The target is a kinase-like domain-containing protein from the Sordariomycetes, a class of fungi. The site considered here is a stretch of helices and connecting loops where aromatic and aliphatic side chains lie among charged ones. The binder is a helical miniprotein of 86 residues.

Target sequence: MNLPSKKSILKSVSTGLAELHDTNIIHTDIKPSNILIDYEEVSEGDPAVTQVRISDLEDSVLLPPGSSIGGCLCGNELWQSPESWERAKQNTSSDIYSLAIVSIYVMLDDMILHAGEAELSGDIAWWHVLRRHISYFGDEEGFRGLLDHIGRESPFHECLIAVAADFDPERPRKPFALWHYVNPDFRDLIEKMARLDPKKRITAREALHHPWFQRGERAS

Starting binder sequence: MASFNFYNFSLSDDELRRIIERQIEALERLIKELKDPEIARAARRRLRRIKRRFKRSNGHDLKEILPFAWALWQFARRHADELIDD

This is the structural model for those sequences.
Amino acid sequence: MNLPSKKSILKSVSTGLAELHDTNIIHTDIKPSNILIDYEEVSEGDPAVTQVRISDLEDSVLLPPGSSIGGCLCGNELWQSPESWERAKQNTSSDIYSLAIVSIYVMLDDMILHAGEAELSGDIAWWHVLRRHISYFGDEEGFRGLLDHIGRESPFHECLIAVAADFDPERPRKPFALWHYVNPDFRDLIEKMARLDPKKRITAREALHHPWFQRGERAS
Amino acid sequence: MASFNFYNFSLSDDELRRIIERQIEALERLIKELKDPEIARAARRRLRRIKRRFKRSNGHDLKEILPFAWALWQFARRHADELIDD
């Protein structure tokens, strides 16, 4: 799939999400399998996207949902915001975070929260996934905002602190802002969508007005 | 822009032990809310293993306990929440 089709898909998903959020509906399960794409072949091997829809159907069947601490991550955790791990702490900005992760997958063919088969099959797969959230998007202000959002009463609050303390010079953070091979406008868009502090994330409508959606295809 | 440098951020062993102790206490309270005896029994066995590892652990080993405690917490909370959603 070429760049114009990928951007068109993301624009359509973002528009659909904006419409849901305008009515105060939280999807809670934004992931690739819930994005339905229709296309027509305009030329040999070059399909044109004709429709993109966000499905309300959930595919939780791939792994027993939360039934085994012994290492099965449900596929949803590879796309969810960190606050979604505290189910009652989600809001519409949680969908925006998930859309950012999906957007990285669409544009870069990279499931960035996928820790690797050995790590995901072990008892501590959750730690490895959470570590990636903080590695890529965890600046100090955003991390503090996430902690405030989760609240000190939750065991997750201290878990977040312990994960943050696990970085060292031999295994440092890999901030997404420093992924220089990624288009700068796209990097900036994702950074604004994937801030760890849920209150600081842009909305779907703000994302649609971002320069990356407005000028990425122009010859300039 | 300012970025938080986590490789210069660390917890002392005492701080980490206090975090794990609070996690264990939270688990004990949550497991008592479980209504299914088989689920509660399984959760208590896993908590006992976590406690034993905690008693023997120091330094780097302490950090490894938190993921197991968190995984157990999510397991137990899921089963408690199923009874609350009616």

All structures and binding effects described here are predicted by computation, not measured in a laboratory. Each trial mutates the best design so far and is compared with it. At the outset this is the starting design, which cannot be placed on the target with confidence.

The first trial makes Asn5Ser in the binder's N-terminal loop, where the asparagine has no reliable contacts to describe. The predicted effect on binding is neutral. The smaller polar side chain leaves the placement just as uncertain, and the mutation is not kept.

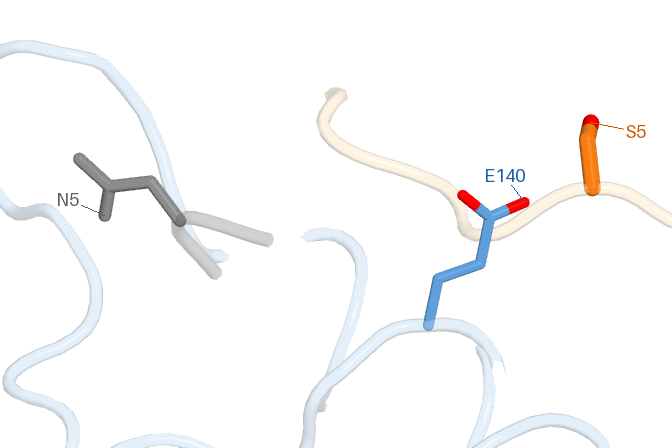
Asn5Ser near target Glu140, with the old binder laid onto the new pose, the old side chain in gray, the new one in orange and target residues in blue. These views use one predicted model apiece and draw its polar contacts as dashes; the text follows the consensus of the predictions, so the two can differ.

Trial 2, Phe6Gly, removes the neighboring aromatic ring, which also has no established partner. The variant shows essentially unchanged predicted binding. The added backbone freedom brings no defined binding mode, and the starting design stays.

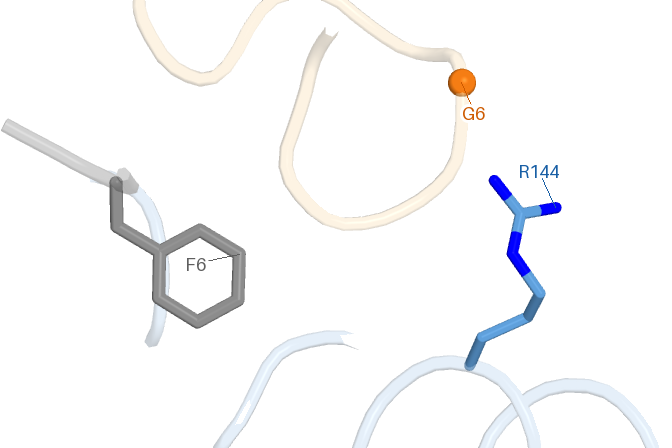
Phe6Gly near target Arg144, with the old binder laid onto the new pose.

Trial 3, Ala2Phe, puts a ring near the tip of the same unplaced loop. By the model's reckoning, the variant is about as good a binder as the starting design. The extra hydrophobic surface finds no dependable partner, and alanine is retained.

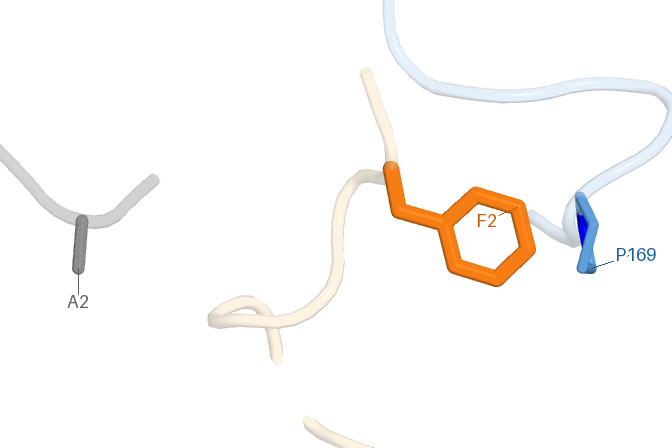
Ala2Phe near target Pro169, with the old binder laid onto the new pose.

Trial 4, Trp73His, moves to the binder's third helix, where the tryptophan's contacts are likewise unknown. The mutation probably leaves the binder holding the target about as tightly, according to the prediction. The smaller, more polar ring does not settle the complex and is set aside.

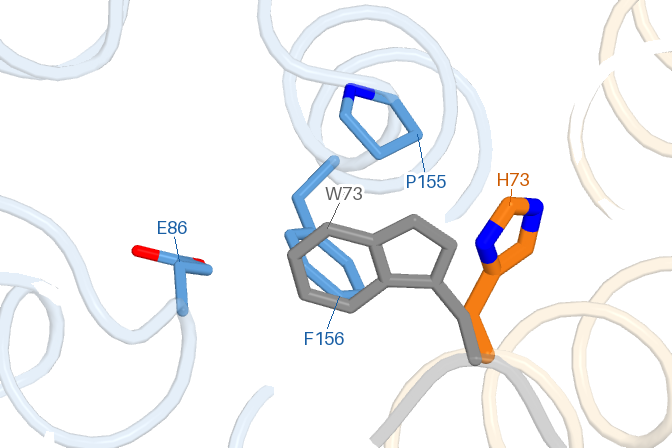
Trp73His with target Glu86, Pro155 and Phe156.

Trial 5, Phe6Glu, replaces the loop phenylalanine, still without known contacts, with an acid. The computed call is favorable. The binder now has a credible position, with Glu6 forming a salt bridge to target Arg173. Since glycine here made no difference, the gain seems to come from what glutamate adds more than from losing the ring. This becomes the best design so far.

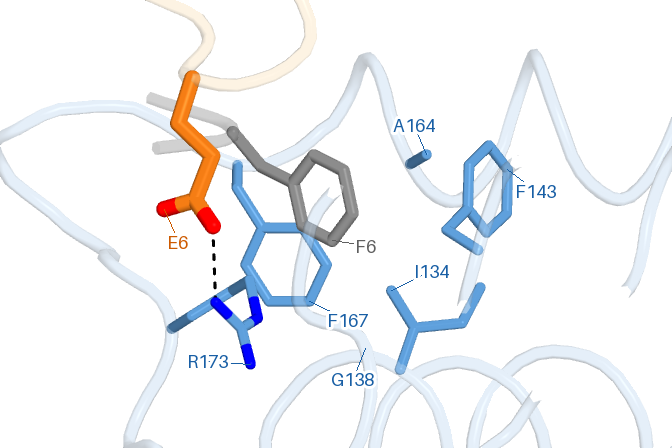
Phe6Glu with target residues including Phe143, Phe167 and Arg173.

Trial 6 makes Arg22Leu in the first helix, where the arginine forms a salt bridge with target Glu158. The variant shows poorer predicted binding, and its placement becomes uncertain. Leucine cannot pair with a carboxylate, which suggests that this charge pair helps locate the helix. Arg22 stays.

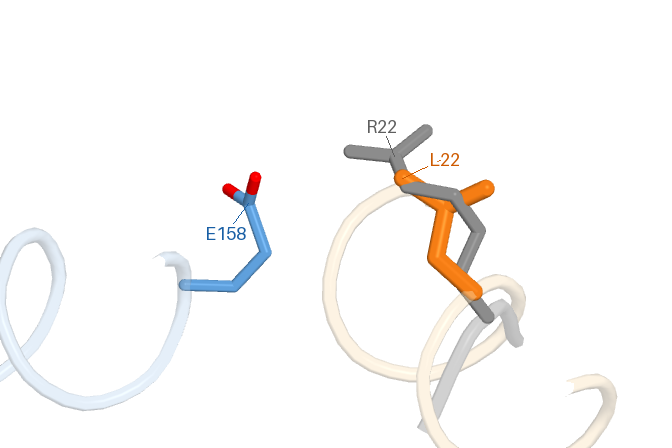
Arg22Leu with target Glu158.

Trial 7 is Tyr7Ile. This loop tyrosine rests against target Ile134, Glu140, Phe143, Ala164 and Arg173. It also hydrogen bonds to Arg173 and the backbone of Gly138, and through its own backbone to Arg144. By the model's reckoning, the variant is a weaker binder than the best design so far. No reliable arrangement remains, probably because a short, branched side chain can neither fill the ring's space nor make its polar contacts. The mutation is dropped.

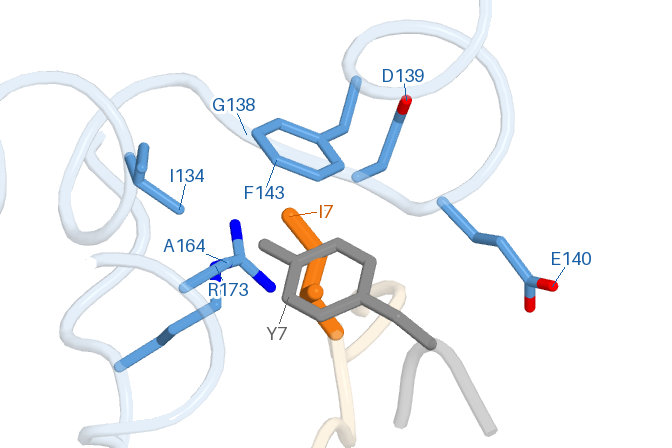
Tyr7Ile with target residues including Ile134, Glu140, Phe143 and Arg173.

Trial 8 combines Ser3Thr + Arg77Leu + Arg78Lys. Ser3, in the loop, grazes target Asp168. In the third helix, Arg77 pairs with target Glu86 but lies near the like charge of target Arg87, while Arg78 leans on target Leu73. Together the mutations are expected to leave binding about as tight as before.

Thr3 has no lasting contact, Leu77 lies against target Arg87 and Phe156, and Lys78 only brushes Arg87. Binder Trp70 and Trp73 gain packing on target Leu130 and Phe156, respectively, and binder Gln74 hydrogen bonds to Arg87. These gains and the relief of repulsion may offset the lost contacts, though the mutations cannot be judged separately. None is kept.

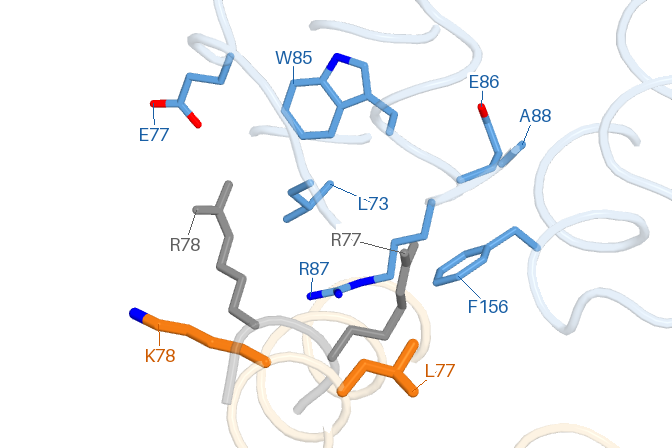
Arg77Leu and Arg78Lys with target residues including Leu73, Glu86, Arg87 and Phe156.

Trial 9, Asn5Phe, replaces a loop residue that now hydrogen bonds to the backbone of target Ala164. The predicted effect is unfavorable, and the binder loses its defined position. A phenyl ring cannot make that bond and may be too bulky here. The earlier serine was tested before the binder had a clear position, so it says little about this contact. Asn5 stays.

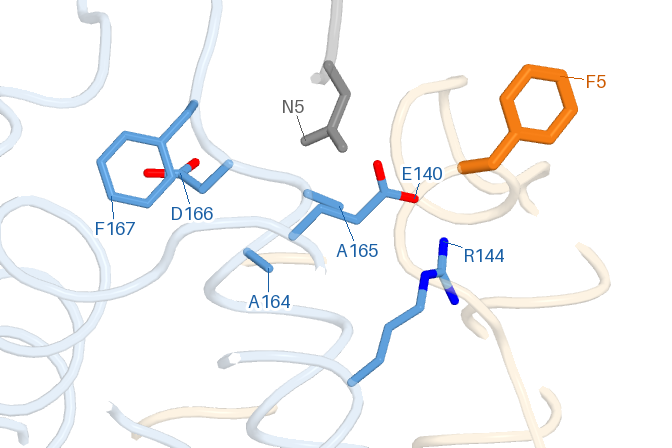
Asn5Phe near target Arg144, Ala164 and Ala165, with the variant laid onto the earlier design's pose.

Trial 10 combines Glu6Gly + Tyr7Phe + Pro67Gln. Glu6 holds the salt bridge to target Arg173, Tyr7 makes its packing contacts and hydrogen bonds around target Phe143, and Pro67, in the third helix, touches target Ile124 and Trp127. The variant shows far better predicted binding and becomes the best design so far.

The binder shifts on the target. Gly6 only skims target Glu140, and Phe7, without the tyrosine's hydrogen bonds, nestles among target Ile134, Gly138, Asp139, Glu140, Phe143 and Arg173. Gln67 keeps the proline's partners and adds target Trp126, through both packing and a hydrogen bond from its own backbone. Binder Arg46 and Ala71 gain a salt bridge and packing, respectively, with target Asp123, while binder Phe9 leaves target Phe143. Replacing proline restores a backbone NH and may let the helix seat better, and glycine may relax the loop, but no one mutation can be given the credit.

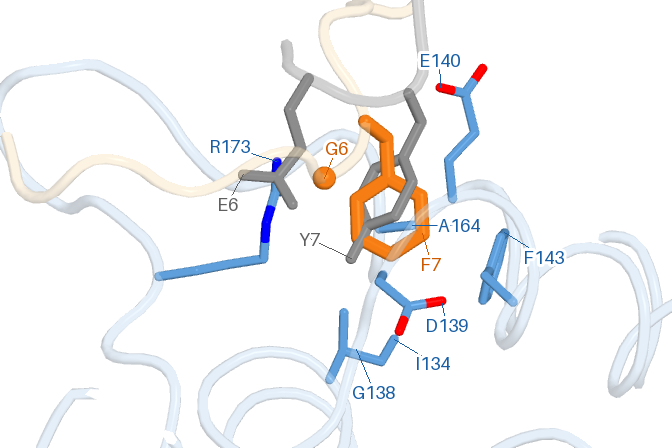
Tyr7Phe and Glu6Gly with target residues including Ile134, Glu140, Phe143 and Arg173.

Trial 11 makes Lys63Phe in the third helix. The lysine lies against target Trp127 and Asp166 and forms a salt bridge with the latter. By the model's reckoning, the variant is a much weaker binder. Phe63 touches target Trp127, Ala162 and Ala165, and binder Phe9 regains target Phe143, but the salt bridge is gone. So are the link from binder Arg46 to target Asp123 and the packing of binder Gln67 on target Trp126. Lysine appears to suit the spot because it offers both a hydrocarbon stem for the ring and a charge for the acid, and it is retained.

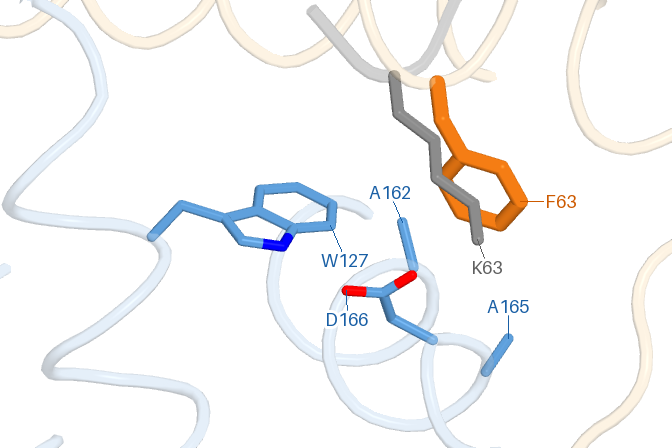
Lys63Phe with target Trp127, Ala162, Ala165 and Asp166.

Trial 12, His60Arg, alters a loop residue with no persistent target contact. Binding probably stays about as tight, the model suggests. Arginine finds no steady partner either, as fits a position outside the interface, and His60 remains.

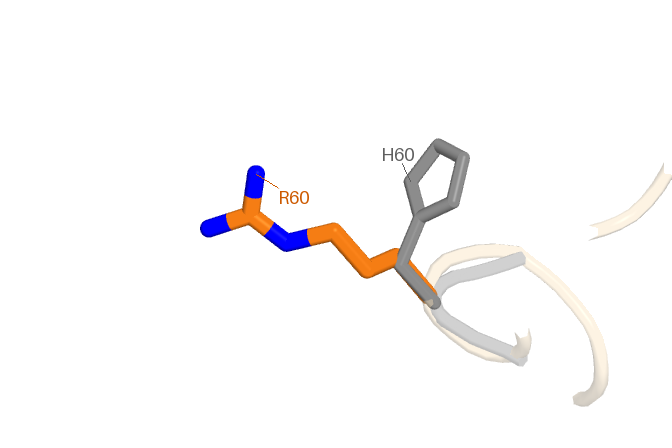
His60Arg, with no target residue close enough to be drawn.

Trial 13, Leu11Ala, shortens a loop side chain that covers target Ile161, Ala162 and Ala165. The computed call is strongly unfavorable, and the binder can no longer be placed reliably. The two target alanines offer little protruding surface, so the binder probably has to supply the bulk, which a methyl group cannot do. Leu11 stays.

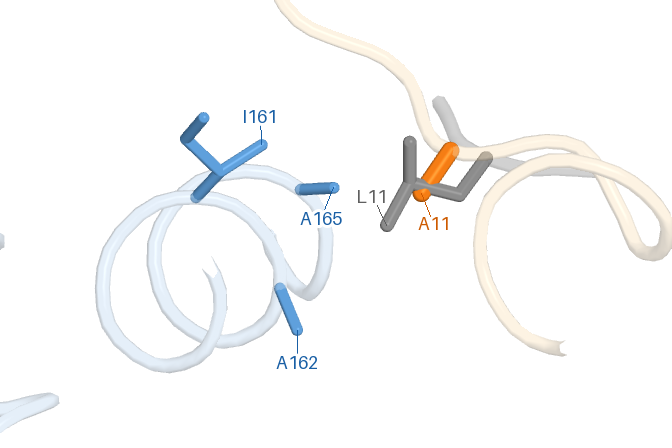
Leu11Ala with target Ile161, Ala162 and Ala165.

Trial 14 is Trp70Ile, in the third helix, where the indole spans target Trp126, Pro155, Phe156 and Cys159. The variant shows poorer predicted binding. Ile70 reaches only Trp126 and Cys159, and the binder shifts. Its Ala71, Trp73 and Arg77 pick up target Trp126, Phe156 and Glu86, respectively. However, binder Phe9 leaves target Ile161, binder Arg46 parts from target Asp123, and the backbone bond from binder Gln67 to target Trp126 breaks. A broad ring seems necessary to bridge this patch, and tryptophan is kept.

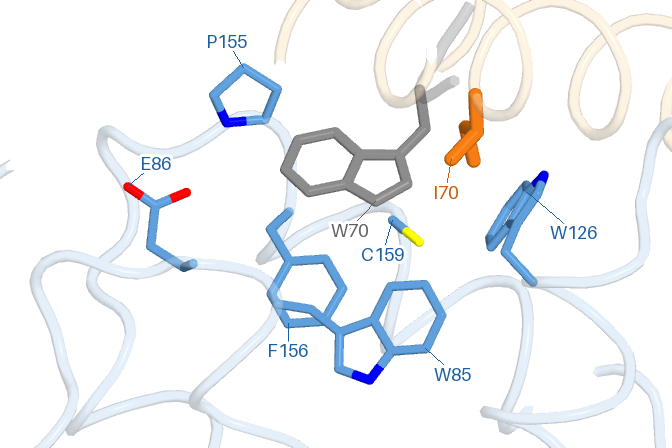
Trp70Ile with target residues including Trp126, Pro155, Phe156 and Cys159.

Trial 15, Phe7Glu, puts an acid in place of the loop ring that sits among target Ile134, Phe143, Arg173 and residues 138 to 140. By the model's reckoning, the variant is a weaker binder than the best design so far. Glu7 makes a salt bridge with Arg173 but gives up the packing, and it may also be repelled by target Asp139 and Glu140. Taken with the isoleucine result, this points to a preference for an aromatic ring. Phe7 stays.

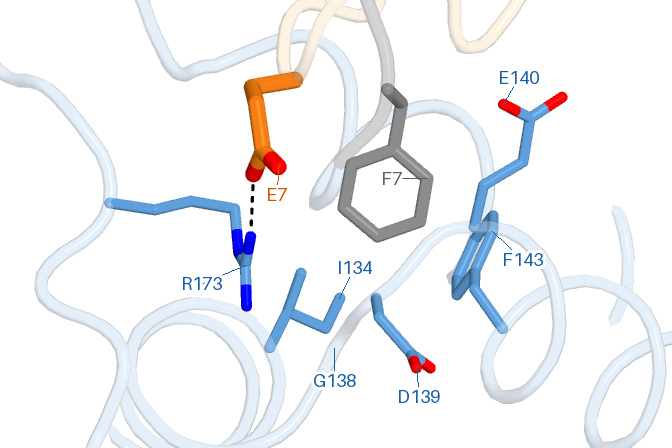
Phe7Glu with target residues including Asp139, Glu140, Phe143 and Arg173.

Trial 16 combines Phe9Met + Ile19Val + Arg78Phe. Phe9, in the loop, lies on target Ile161, Ala164 and Ala165. Ile19, in the first helix, contacts target Glu158, and Arg78, in the third, just reaches target Arg87. The set is predicted to leave the binder holding the target far less tightly. With no trustworthy complex to inspect, the loss cannot be traced to any one mutation, and all three are discarded.

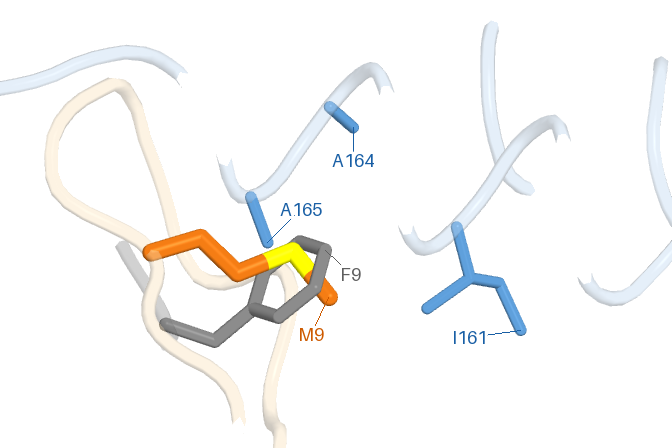
Phe9Met with target Ile161, Ala164 and Ala165.

Trial 17, Phe9His, changes only the loop ring that covers target Ile161, Ala164 and Ala165. The predicted effect is favorable. His9 itself makes just a glancing contact with Ala165, but binder Phe4 and Phe7 now both pack on target Ala164, and the backbone of Phe4 hydrogen bonds to target Arg144. The benefit is probably indirect, with a more polar residue yielding the surface and letting its aromatic neighbors settle. This becomes the best design so far.

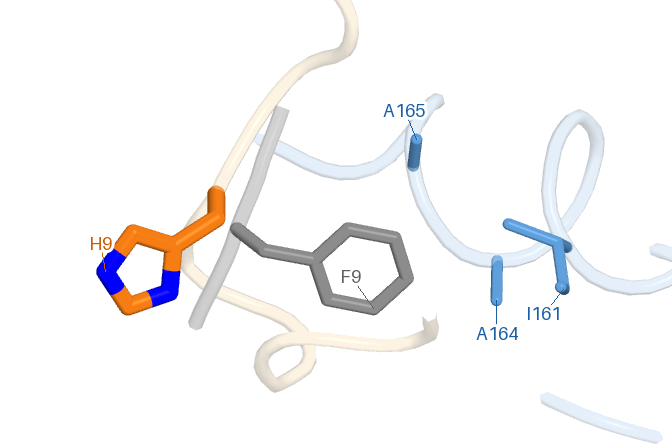
Phe9His with target Ile161, Ala164 and Ala165.

Trial 18 makes Ala71Asn in the third helix, where the methyl group sits against target Asp123. The variant shows far poorer predicted binding. Asn71 hydrogen bonds to the backbone of Asp123, and binder Trp70 gains target Trp85 but loses target Pro155. The salt bridge from binder Arg46 to Asp123 and the backbone bond from binder Gln67 to target Trp126 both disappear. The larger side chain probably disturbs a close fit, costing more than its hydrogen bond returns. Ala71 stays.

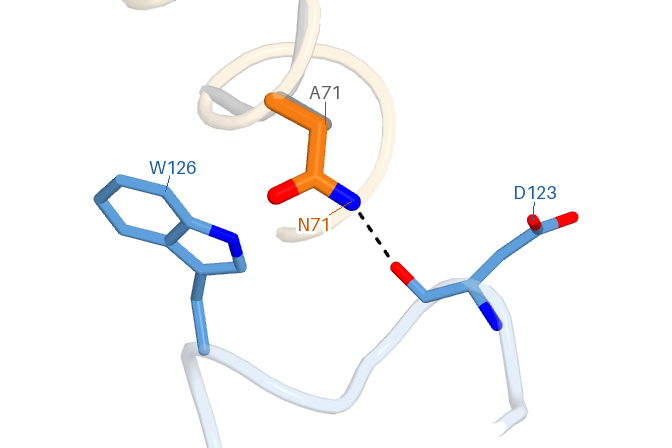
Ala71Asn with target Asp123 and Trp126.

The best design overall comes from trial 17 and differs from the start by Phe6Gly + Tyr7Phe + Phe9His + Pro67Gln. It is predicted to bind far better than the starting design, and its interface is modelled with confidence.

Final binder sequence: MASFNGFNHSLSDDELRRIIERQIEALERLIKELKDPEIARAARRRLRRIKRRFKRSNGHDLKEILQFAWALWQFARRHADELIDD

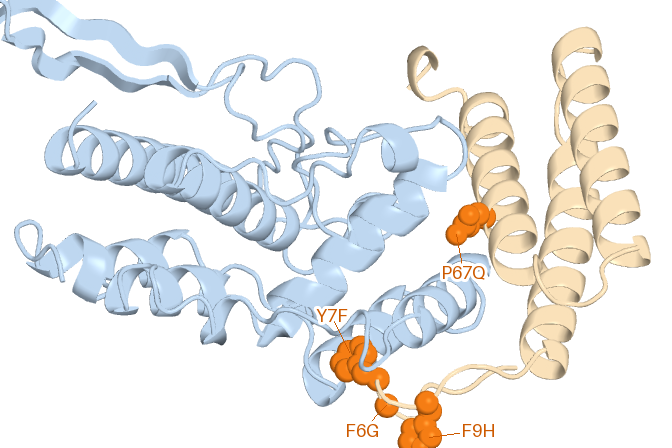
The final complex, with the target in pale blue, the binder in pale orange and the side chains that differ from the start as orange spheres.

For this target, the predictions favor two hydrophobic anchoring regions supported by charge pairs. In the binder's N-terminal loop, they favor an aromatic ring at position 7 beside target Ile134 and Phe143, and a leucine-sized side chain at 11 over target Ala162 and Ala165. Binder Phe4 adds packing on target Phe143, Leu147 and Ala164, though it is never varied. Histidine is preferred to phenylalanine at 9, and the best design has glycine at 6.

In the third helix, they favor a broad aromatic side chain at 70 across target Trp126, Pro155, Phe156 and Cys159, and a small one at 71. Glutamine at 67 fits against target Ile124, Trp126 and Trp127, although its separate contribution is unknown. Around these anchors, positive charges at binder positions 22 and 63 meet target Glu158 and Asp166. Binder Arg46 and Asp81, both untested, pair with target Asp123 and Arg87.

The predictions argue against shrinking the anchors at 7, 11 and 70, placing an acid at 7, replacing the charges at 22 and 63 with hydrophobic groups, or adding bulk at 5 or 71. A new hydrogen bond or salt bridge is not expected to help when it comes at the expense of the surrounding fit.